# Substitutions in a nanobody designed against a Rhodococcus Rv3235 family protein

The target is an Rv3235 family protein from Rhodococcus. The site lies mostly on its beta strands, with a few helical residues alongside, and mixes nonpolar side chains with polar and charged ones. All structures and outcomes described here are computed rather than measured, and may not reflect real binding.

Target sequence: MLRRPRKTPHNGTSPSTGFTHAPEPRLVGADIFWNRSLRLVLETVDRRRNPRQLKGVLTPSALEVVARLYTSDFSARKLGGAAVHRTHLQAVSESTAEVCATYTRGTQTFAVAGRIDHTDETGWTVTALHVV

Starting nanobody: EVQLLESGGGLVQPGGSLRLSCAASGFTFKGGWMSWVRQAPGKGPEWVSAILLRNGFADYADSVKGRFTISRDNSKNTLYLQMNSLRAEDTAVYYCAKFPYEGGSSRRYRGQGTLVTVSS

Folding the sequences together gives this model.
């Protein structure tokens, strides 16, 4: 017999029933933020976006990584523009996630890894980044 | 402080197998990403594979998918790359790398590399 998922709200509570904690709102939208930030980063590495436009999205240390690639003779640009392949996000806490992605240029695959953090002052930001 | 030491490279014929190891010290295998990157003579670095240390999620470059397997043993602080069905184009120096998350640093750590030569 096929078991049905329990998606219907309960009308009441019993002492033996635990309650479910919904994720805090600050964790909500982390995947959207990472996907958007990744696009901005790859556009910048491809010199289709100025690194200053990532101010506030990336911390200064993470931005330095992207700015170095922007100014360097990054030969992989000759393979074509970056196209996102897969993205991954793993919550570490309600305000921190470890992130990564793969992208392609022509037939060659590349990776990005990083960390995103949320504060009430800034919202989500990319706080660590490495482009392989 | 942080040290990564690759080993297990060598000369192997096409179709053969090798297992690379990366012994880590100066940090605990708790979180973050570790990866294998290779560099063939006269070429730029090429990402091969990565693993999320927290849960073991792994991904691969298309050129090695199905032939290479990344894994880790957190109790031994060691990262592995099992390479099967090796081809001449897999010839490269292989490096392991760690992406730090603590302290807000984006500094990458990598070892000295281990040479894999695939030749008949």
């Amino acid at each position: 017999m096929l078991r049905r998922p329990r998606k219907t709200p309960h009308n009441g509570t019993s002492p033996s029933t635990g309650f479910t904690h919904a994720p805090e709102p600050r964790l909500v939208g982390a995947d959207i933020f990472w996907n958007r930030s990744l696009r901005l980063v790859l556009e910048t590495v491809d010199r289709r976006r100025n690194p200053r436009q990532l101010k506030g999205v990336l911390t200064p240390s993470a931005l330095e990584v992207v700015a170095r690639l922007y100014t360097s003779d990054f030969s992989a640009r000759k393979l074509g523009g970056a196209a996102v392949h897969r993205t991954h996000l793993q919550a570490v806490s309600e305000s921190t996630a470890e992130v990564c992605a793969t992208y392609t240029r022509g037939t060659q695959t590349f990776a990005v890894a990083g960390r995103i953090d949320h504060t009430d002052e800034t919202g989500w930001t990319v706080t660590a980044l490495h482009v392989v | 402080e942080v040290q990564l030491l690759e080993s297990g490279g060598g000369l192997v014929q096409p179709g053969g197998s090798l297992r690379l190891s990366c012994a880590a010290s100066g940090f605990t295998f708790k979180g973050g990403w570790m990866s294998w990157v290779r560099q063939a003579p006269g070429k730029g670095p090429e990402w091969v594979s990565a693993i999320l240390l927290r849960n073991g999620f792994a991904d691969y470059a298309d050129s090695v998918k199905g032939r290479f397997t990344i894994s880790r043993d957190n109790s031994k602080n060691t990262l592995y790359l099992q390479m099967n069905s090796l081809r001449a184009e897999d010839t490269a120096v292989y490096y392991c790398a760690k992406f730090p998350y603590e302290g807000g640093s984006s500094r990458r750590y990598r070892g000295q590399g281990t040479l894999v030569t695939v030749s008949s």

Residues are numbered sequentially along each chain, without an antibody numbering scheme. The starting binder meets the site with its three variable loops, CDR1 to CDR3, and part of its framework. Each variant is made from the best design so far, the incumbent, and compared with it.

1. Phe99Asn puts a small amide in place of a CDR3 ring that rests on the target's Ala113, His130 and Val132. For this binder, the substitution is predicted to hinder binding severely, and the starting design stays. The variant cannot be placed reliably on the target. A likely reason is that asparagine is too small and polar to cover this largely nonpolar patch.

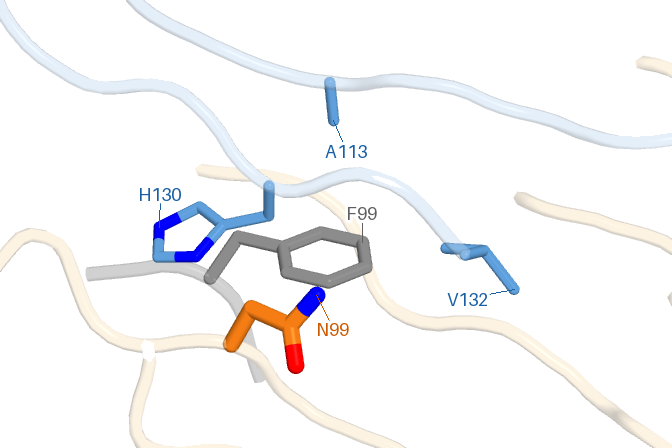
Phe99Asn is shown with the old side chain in gray, the new one in orange, and target Ala113, His130 and Val132 in blue. The close-ups each come from a single predicted structure, whose polar contacts are dashed; the description keeps to bonds found in a majority of the models.

2. Phe57Tyr adds a hydroxyl to a CDR2 ring lying against the target's His88. For this variant, predicted affinity rises, and it becomes the incumbent. Tyrosine keeps the His88 contact, while binder Trp47 leaves target Phe110 and binder Ser106 loses its hydrogen bond to the backbone of target Leu129. The contacts do not explain the gain, though a more polar ring may suit a histidine neighbor.

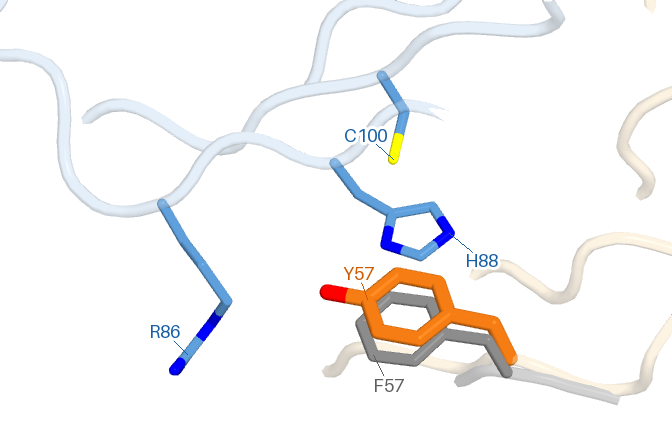
Phe57Tyr is shown with target Arg86, His88 and Cys100.

3. Leu52Met gives CDR2 a longer, unbranched side chain where leucine touches the target's Gln90 and Glu98. The upshot is a variant expected to bind better, so Met52 is carried forward with Tyr57. Methionine keeps those partners and also reaches target His88, Val99 and Cys100, while binder Asn55 gains a hydrogen bond to His88. Its length and flexibility probably let it settle along the strands more fully than leucine can.

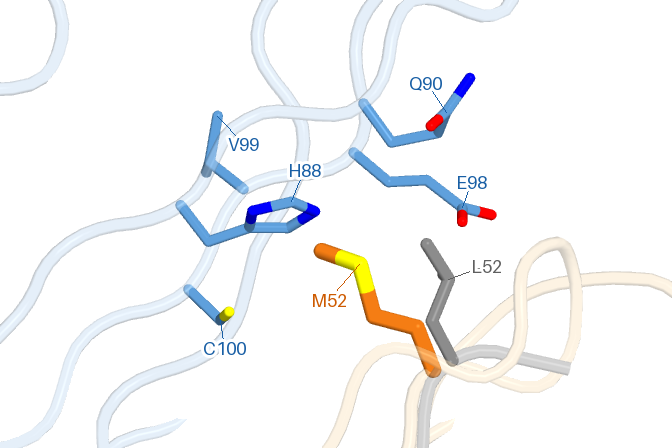
Leu52Met is shown with target His88, Gln90, Glu98, Val99 and Cys100.

4. Leu53Gly removes a CDR2 side chain that has no lasting contact with the target. The substitution is predicted to hinder binding greatly and is dropped. Glycine makes no lasting contact either, but binder Phe99 shifts from target Val132 to Ala113, Ala128 and Leu129. Glycine allows many backbone conformations, so it may loosen the loop that positions the neighboring contact residues.

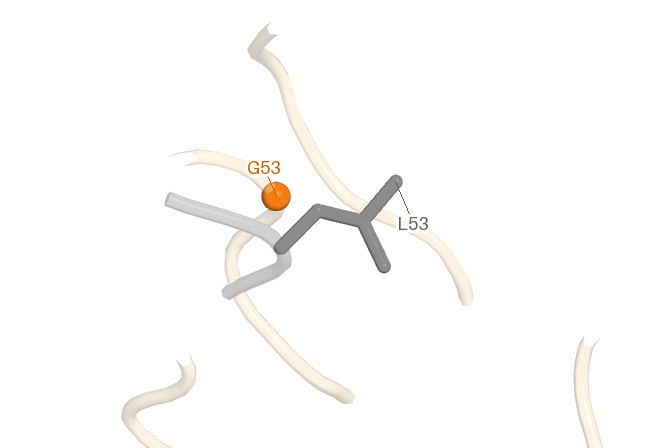
Leu53Gly is shown with no target residue near enough to draw.

5. Pro100Gln replaces a CDR3 proline whose backbone hydrogen-bonds to the target's His130. Computed affinity stays about level with that of the incumbent, which is retained. Glutamine holds no steady contact, while binder Tyr101 picks up target Ala128. The loss and the gain may roughly cancel.

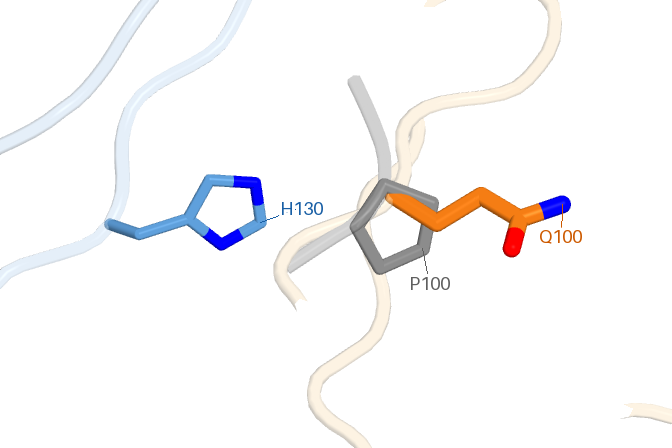
Pro100Gln is shown with target His130.

6. Met52Arg introduces a positive charge where the binder's methionine lies across target His88, Gln90, Glu98, Val99 and Cys100. This variant is expected to bind far worse, and methionine stays. No trustworthy bound arrangement emerges. Although Glu98 might seem to offer a salt bridge, arginine's bulky, strongly hydrated tip is probably hard to accommodate in this closely packed spot.

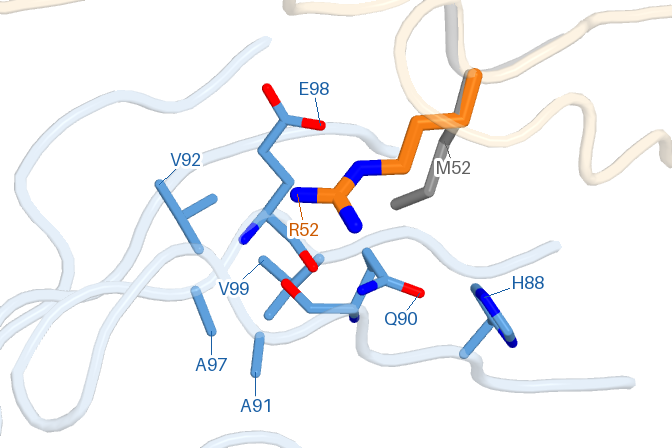
Met52Arg is overlaid on the incumbent's pose, with target His88, Gln90, Ala91, Val92, Ala97, Glu98 and Val99.

7. Gly32Tyr adds a large ring in CDR1, where the glycine backbone hydrogen-bonds to the target's Glu98. For this binder, the change is predicted to hinder binding sharply, so glycine remains. The variant finds no convincing position on the target. The ring may crowd the backbone's approach to Glu98, or the loop may need a conformation that glycine adopts most easily.

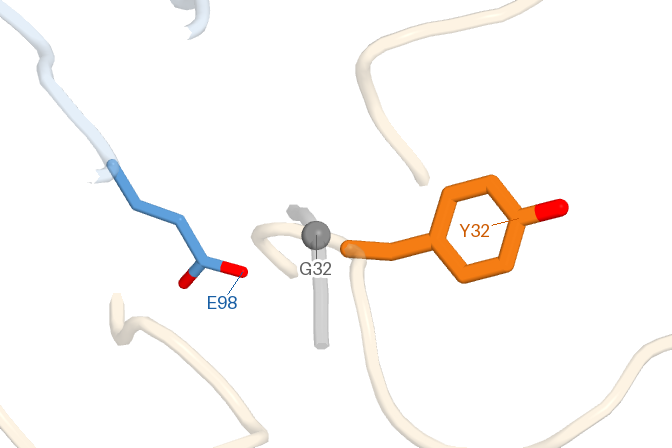
Gly32Tyr is shown with target Glu98.

8. Gly31Thr alters the adjacent CDR1 glycine, which only grazes the target's Glu98. Modelled affinity falls relative to the incumbent, and the variant is set aside. Threonine grazes Glu98 in the same way, so the contacts offer no explanation. A side chain that branches next to the backbone may restrict the loop's shape.

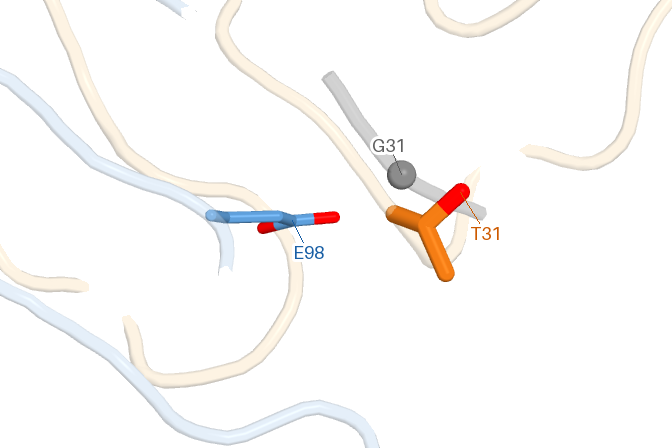
Gly31Thr is shown with target Glu98.

9. Ser106Val places a nonpolar side chain in CDR3, where serine brushes the target's Val65 and His130. The result is weaker predicted binding, and serine is kept. Valine makes no persistent contact with the target. It plausibly gives up a hydroxyl that suits water or the loop itself without earning any packing in return.

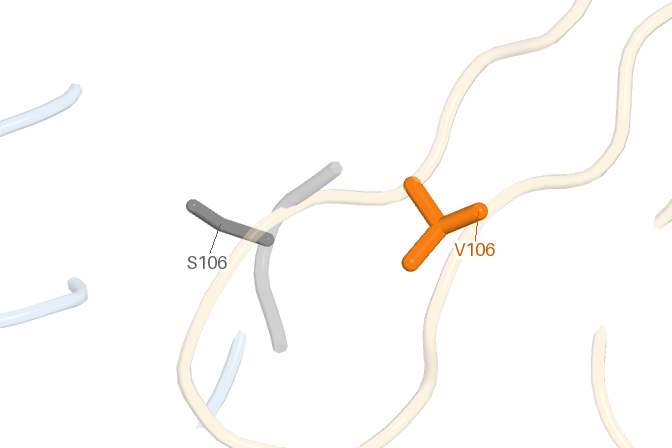
Ser106Val is shown with the old binder overlaid on the new pose and no target residue near enough to draw.

10. Asn55Tyr replaces a CDR2 amide that hydrogen-bonds to the target's His88 and Gln90 and also leans on the latter. The substitution is expected to hinder binding severely and is discarded. The modelled complex is too uncertain to read contacts from. Asparagine can both donate and accept hydrogen bonds at short reach, a geometry that the much longer tyrosine probably cannot reproduce.

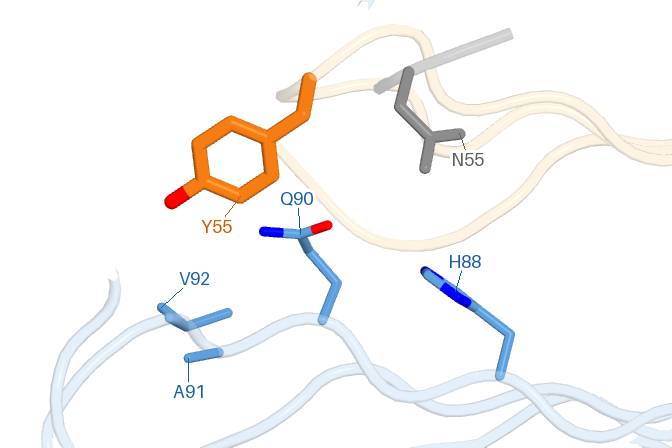
Asn55Tyr is shown with target His88, Gln90, Ala91 and Val92.

11. Pro100Ala puts a methyl side chain in place of the CDR3 proline whose backbone bonds to target His130. For this variant, predicted affinity is roughly unchanged, and the incumbent stands. Alanine has no stable contact, and binder Phe99 leaves target Val132. However, binder Tyr101 gains target Gly114 and Ala128, and binder Arg108 meets target His130. As with glutamine, the loop seems able to compensate through other residues.

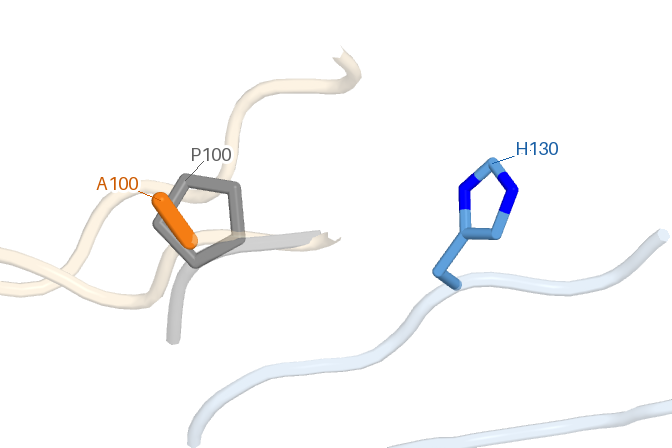
Pro100Ala is shown with target His130.

12. Tyr57Met substitutes a flexible chain for the CDR2 ring, which in the incumbent sits against target His88 and Cys100. This variant comes out binding far worse in the prediction, so tyrosine stays. Methionine touches His88 but not Cys100, and binder Met52 and Asn55 both lose their hold on His88, although binder Phe99 gains target Ala113. The flat ring appears to organize its neighbors around the histidine.

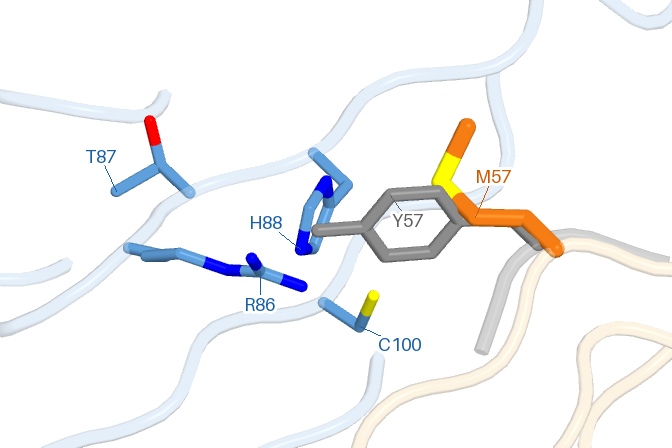
Tyr57Met is shown with target Arg86, Thr87, His88 and Cys100.

13. Ser106Phe installs a large ring where the CDR3 serine lightly touches target Val65 and His130. For this binder, it is predicted to hinder binding greatly and is not kept. Despite its size, phenylalanine finds no steady partner, and the only gain is between binder Phe99 and target Ala113. Together with the valine result, this suggests that nonpolar bulk here is a liability that grows with size.

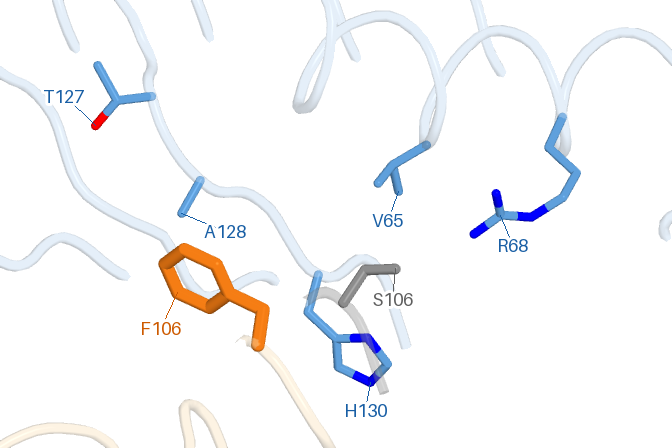
Ser106Phe is shown with target Val65, Arg68, Thr127, Ala128 and His130.

14. Tyr57Thr keeps a hydroxyl but removes the CDR2 ring that contacts target His88 and Cys100. Computed affinity falls steeply, leaving the incumbent in place. Threonine scarcely reaches His88, and binder Met52 and Asn55 again lose contact with it. Binder Asp59 gains a hydrogen bond to that histidine and binder Phe99 gains target Ala113, evidently without making up the loss. Tyrosine's hydroxyl seems useful only with the ring beneath it.

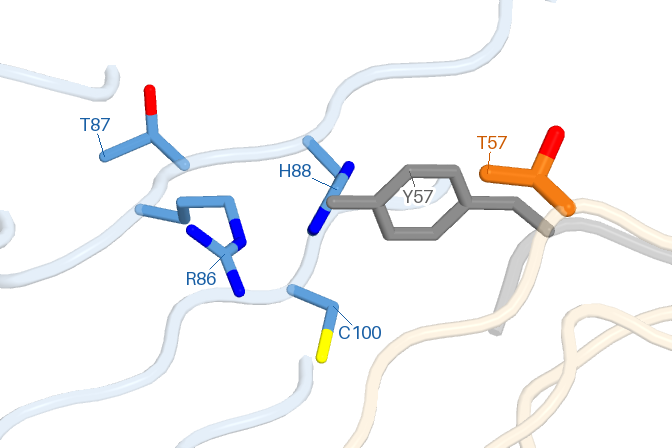
Tyr57Thr is shown with target Arg86, Thr87, His88 and Cys100.

15. Met52Ile keeps this CDR2 position nonpolar but shortens and branches the chain that spans target His88, Gln90, Glu98, Val99 and Cys100. The verdict is much weaker predicted binding, and methionine is retained. Isoleucine reaches only His88 and Cys100. Hydrophobicity alone therefore seems insufficient, with reach and shape mattering as well.

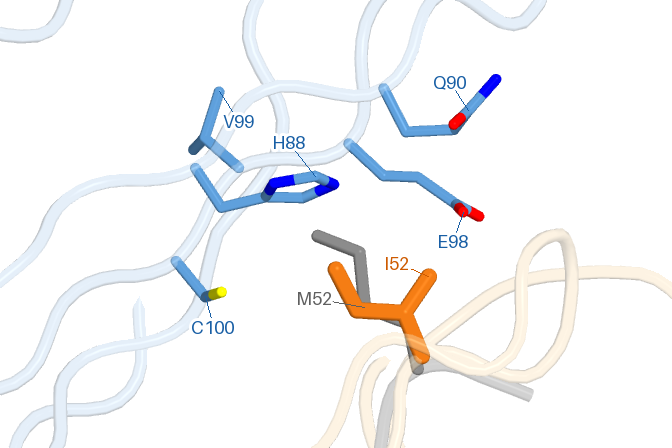
Met52Ile is shown with target His88, Gln90, Glu98, Val99 and Cys100.

16. Met52Pro exchanges the same methionine, with its contacts to target His88, Gln90 and Glu98 through Cys100, for a compact cyclic residue. The substitution is expected to hinder binding severely and is rejected. No dependable placement on the target results. Proline lacks methionine's reach and constrains the backbone, so it may both leave a gap and distort CDR2.

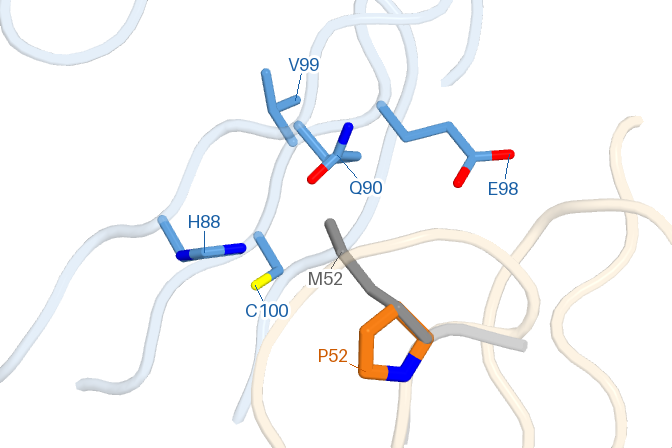
Met52Pro is overlaid on the incumbent's pose, with target His88, Gln90, Glu98, Val99 and Cys100.

17. Trp33Tyr puts a smaller aromatic residue in CDR1, where tryptophan rests on the target's Cys100 and Ala113. Predicted affinity rises relative to the incumbent, and Tyr33 joins Met52 and Tyr57. Tyrosine has the same partners, so the contacts leave the improvement unexplained. A single ring may simply fit more comfortably over these small side chains.

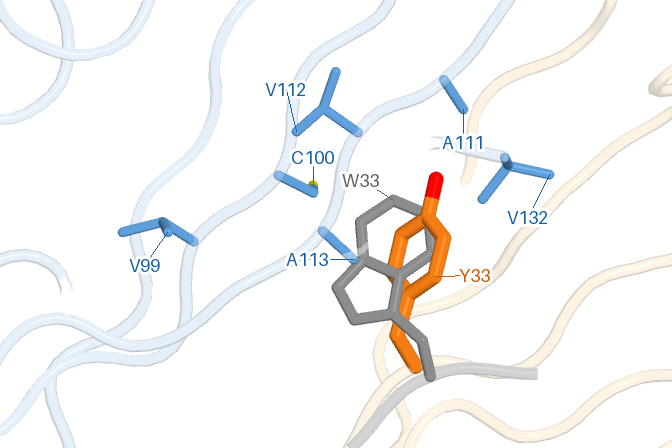
Trp33Tyr is shown with target Val99, Cys100, Ala111, Val112, Ala113 and Val132.

18. Met52Ser puts a short polar side chain where the CDR2 methionine covers target His88, Gln90, Glu98, Val99 and Cys100. This variant is expected to bind far worse, and the incumbent holds. Serine has no sustained target contact. Binder Tyr33 trades target Ala113 for a hydrogen bond to His88, which binder Asn55 loses. Binder Trp47 leaves target Val132, gaining Phe110 and a backbone hydrogen bond with Thr109. These adjustments apparently cannot replace methionine's packing.

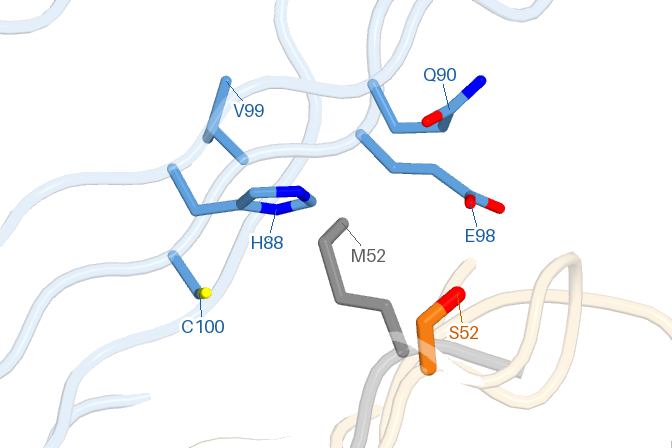
Met52Ser is shown with target His88, Gln90, Glu98, Val99 and Cys100.

The best design overall is Trp33Tyr + Leu52Met + Phe57Tyr. It is predicted to bind far better than the starting nanobody, and its interface is modelled with confidence.

Final nanobody: EVQLLESGGGLVQPGGSLRLSCAASGFTFKGGYMSWVRQAPGKGPEWVSAIMLRNGYADYADSVKGRFTISRDNSKNTLYLQMNSLRAEDTAVYYCAKFPYEGGSSRRYRGQGTLVTVSS

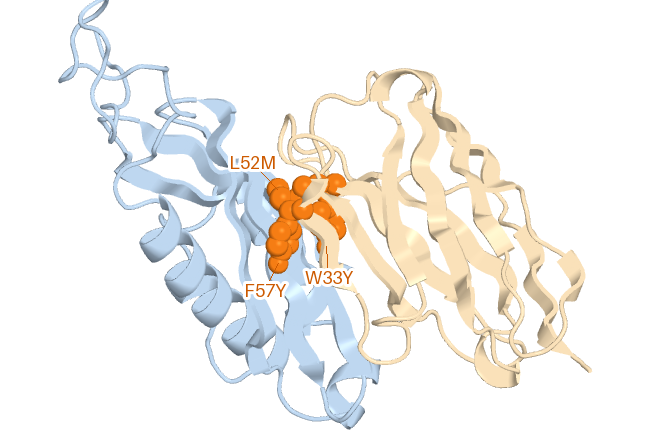
The whole final complex is shown with the target in pale blue, the binder in pale orange, and the side chains that differ from the start as orange spheres.

Against this target, the predictions favor a binder whose CDR2 fits closely around target His88, Gln90, Glu98 and Cys100. That means a long, flexible, uncharged methionine at binder position 52, a compact hydrogen-bonding asparagine at 55, and an aromatic ring at 57, preferably tyrosine. In the other loops, they favor tyrosine over tryptophan at 33, and keeping phenylalanine at 99 against target His130 and Val132. The final model also has salt bridges from binder Arg54 and Asp59 to target Glu98 and Arg86 respectively, and framework packing by binder Trp47, though no variant tests these.

The predictions disfavor shortening, branching or charging binder position 52, removing the ring at 57 or 99, and putting a bulky ring at 55. They also argue against enlarging the binder's Gly31 or Gly32, reducing Leu53 to glycine, or adding nonpolar bulk at 106, so even positions with little target contact deserve care. Binder position 100 is more forgiving, accepting glutamine or alanine with little change in expected binding.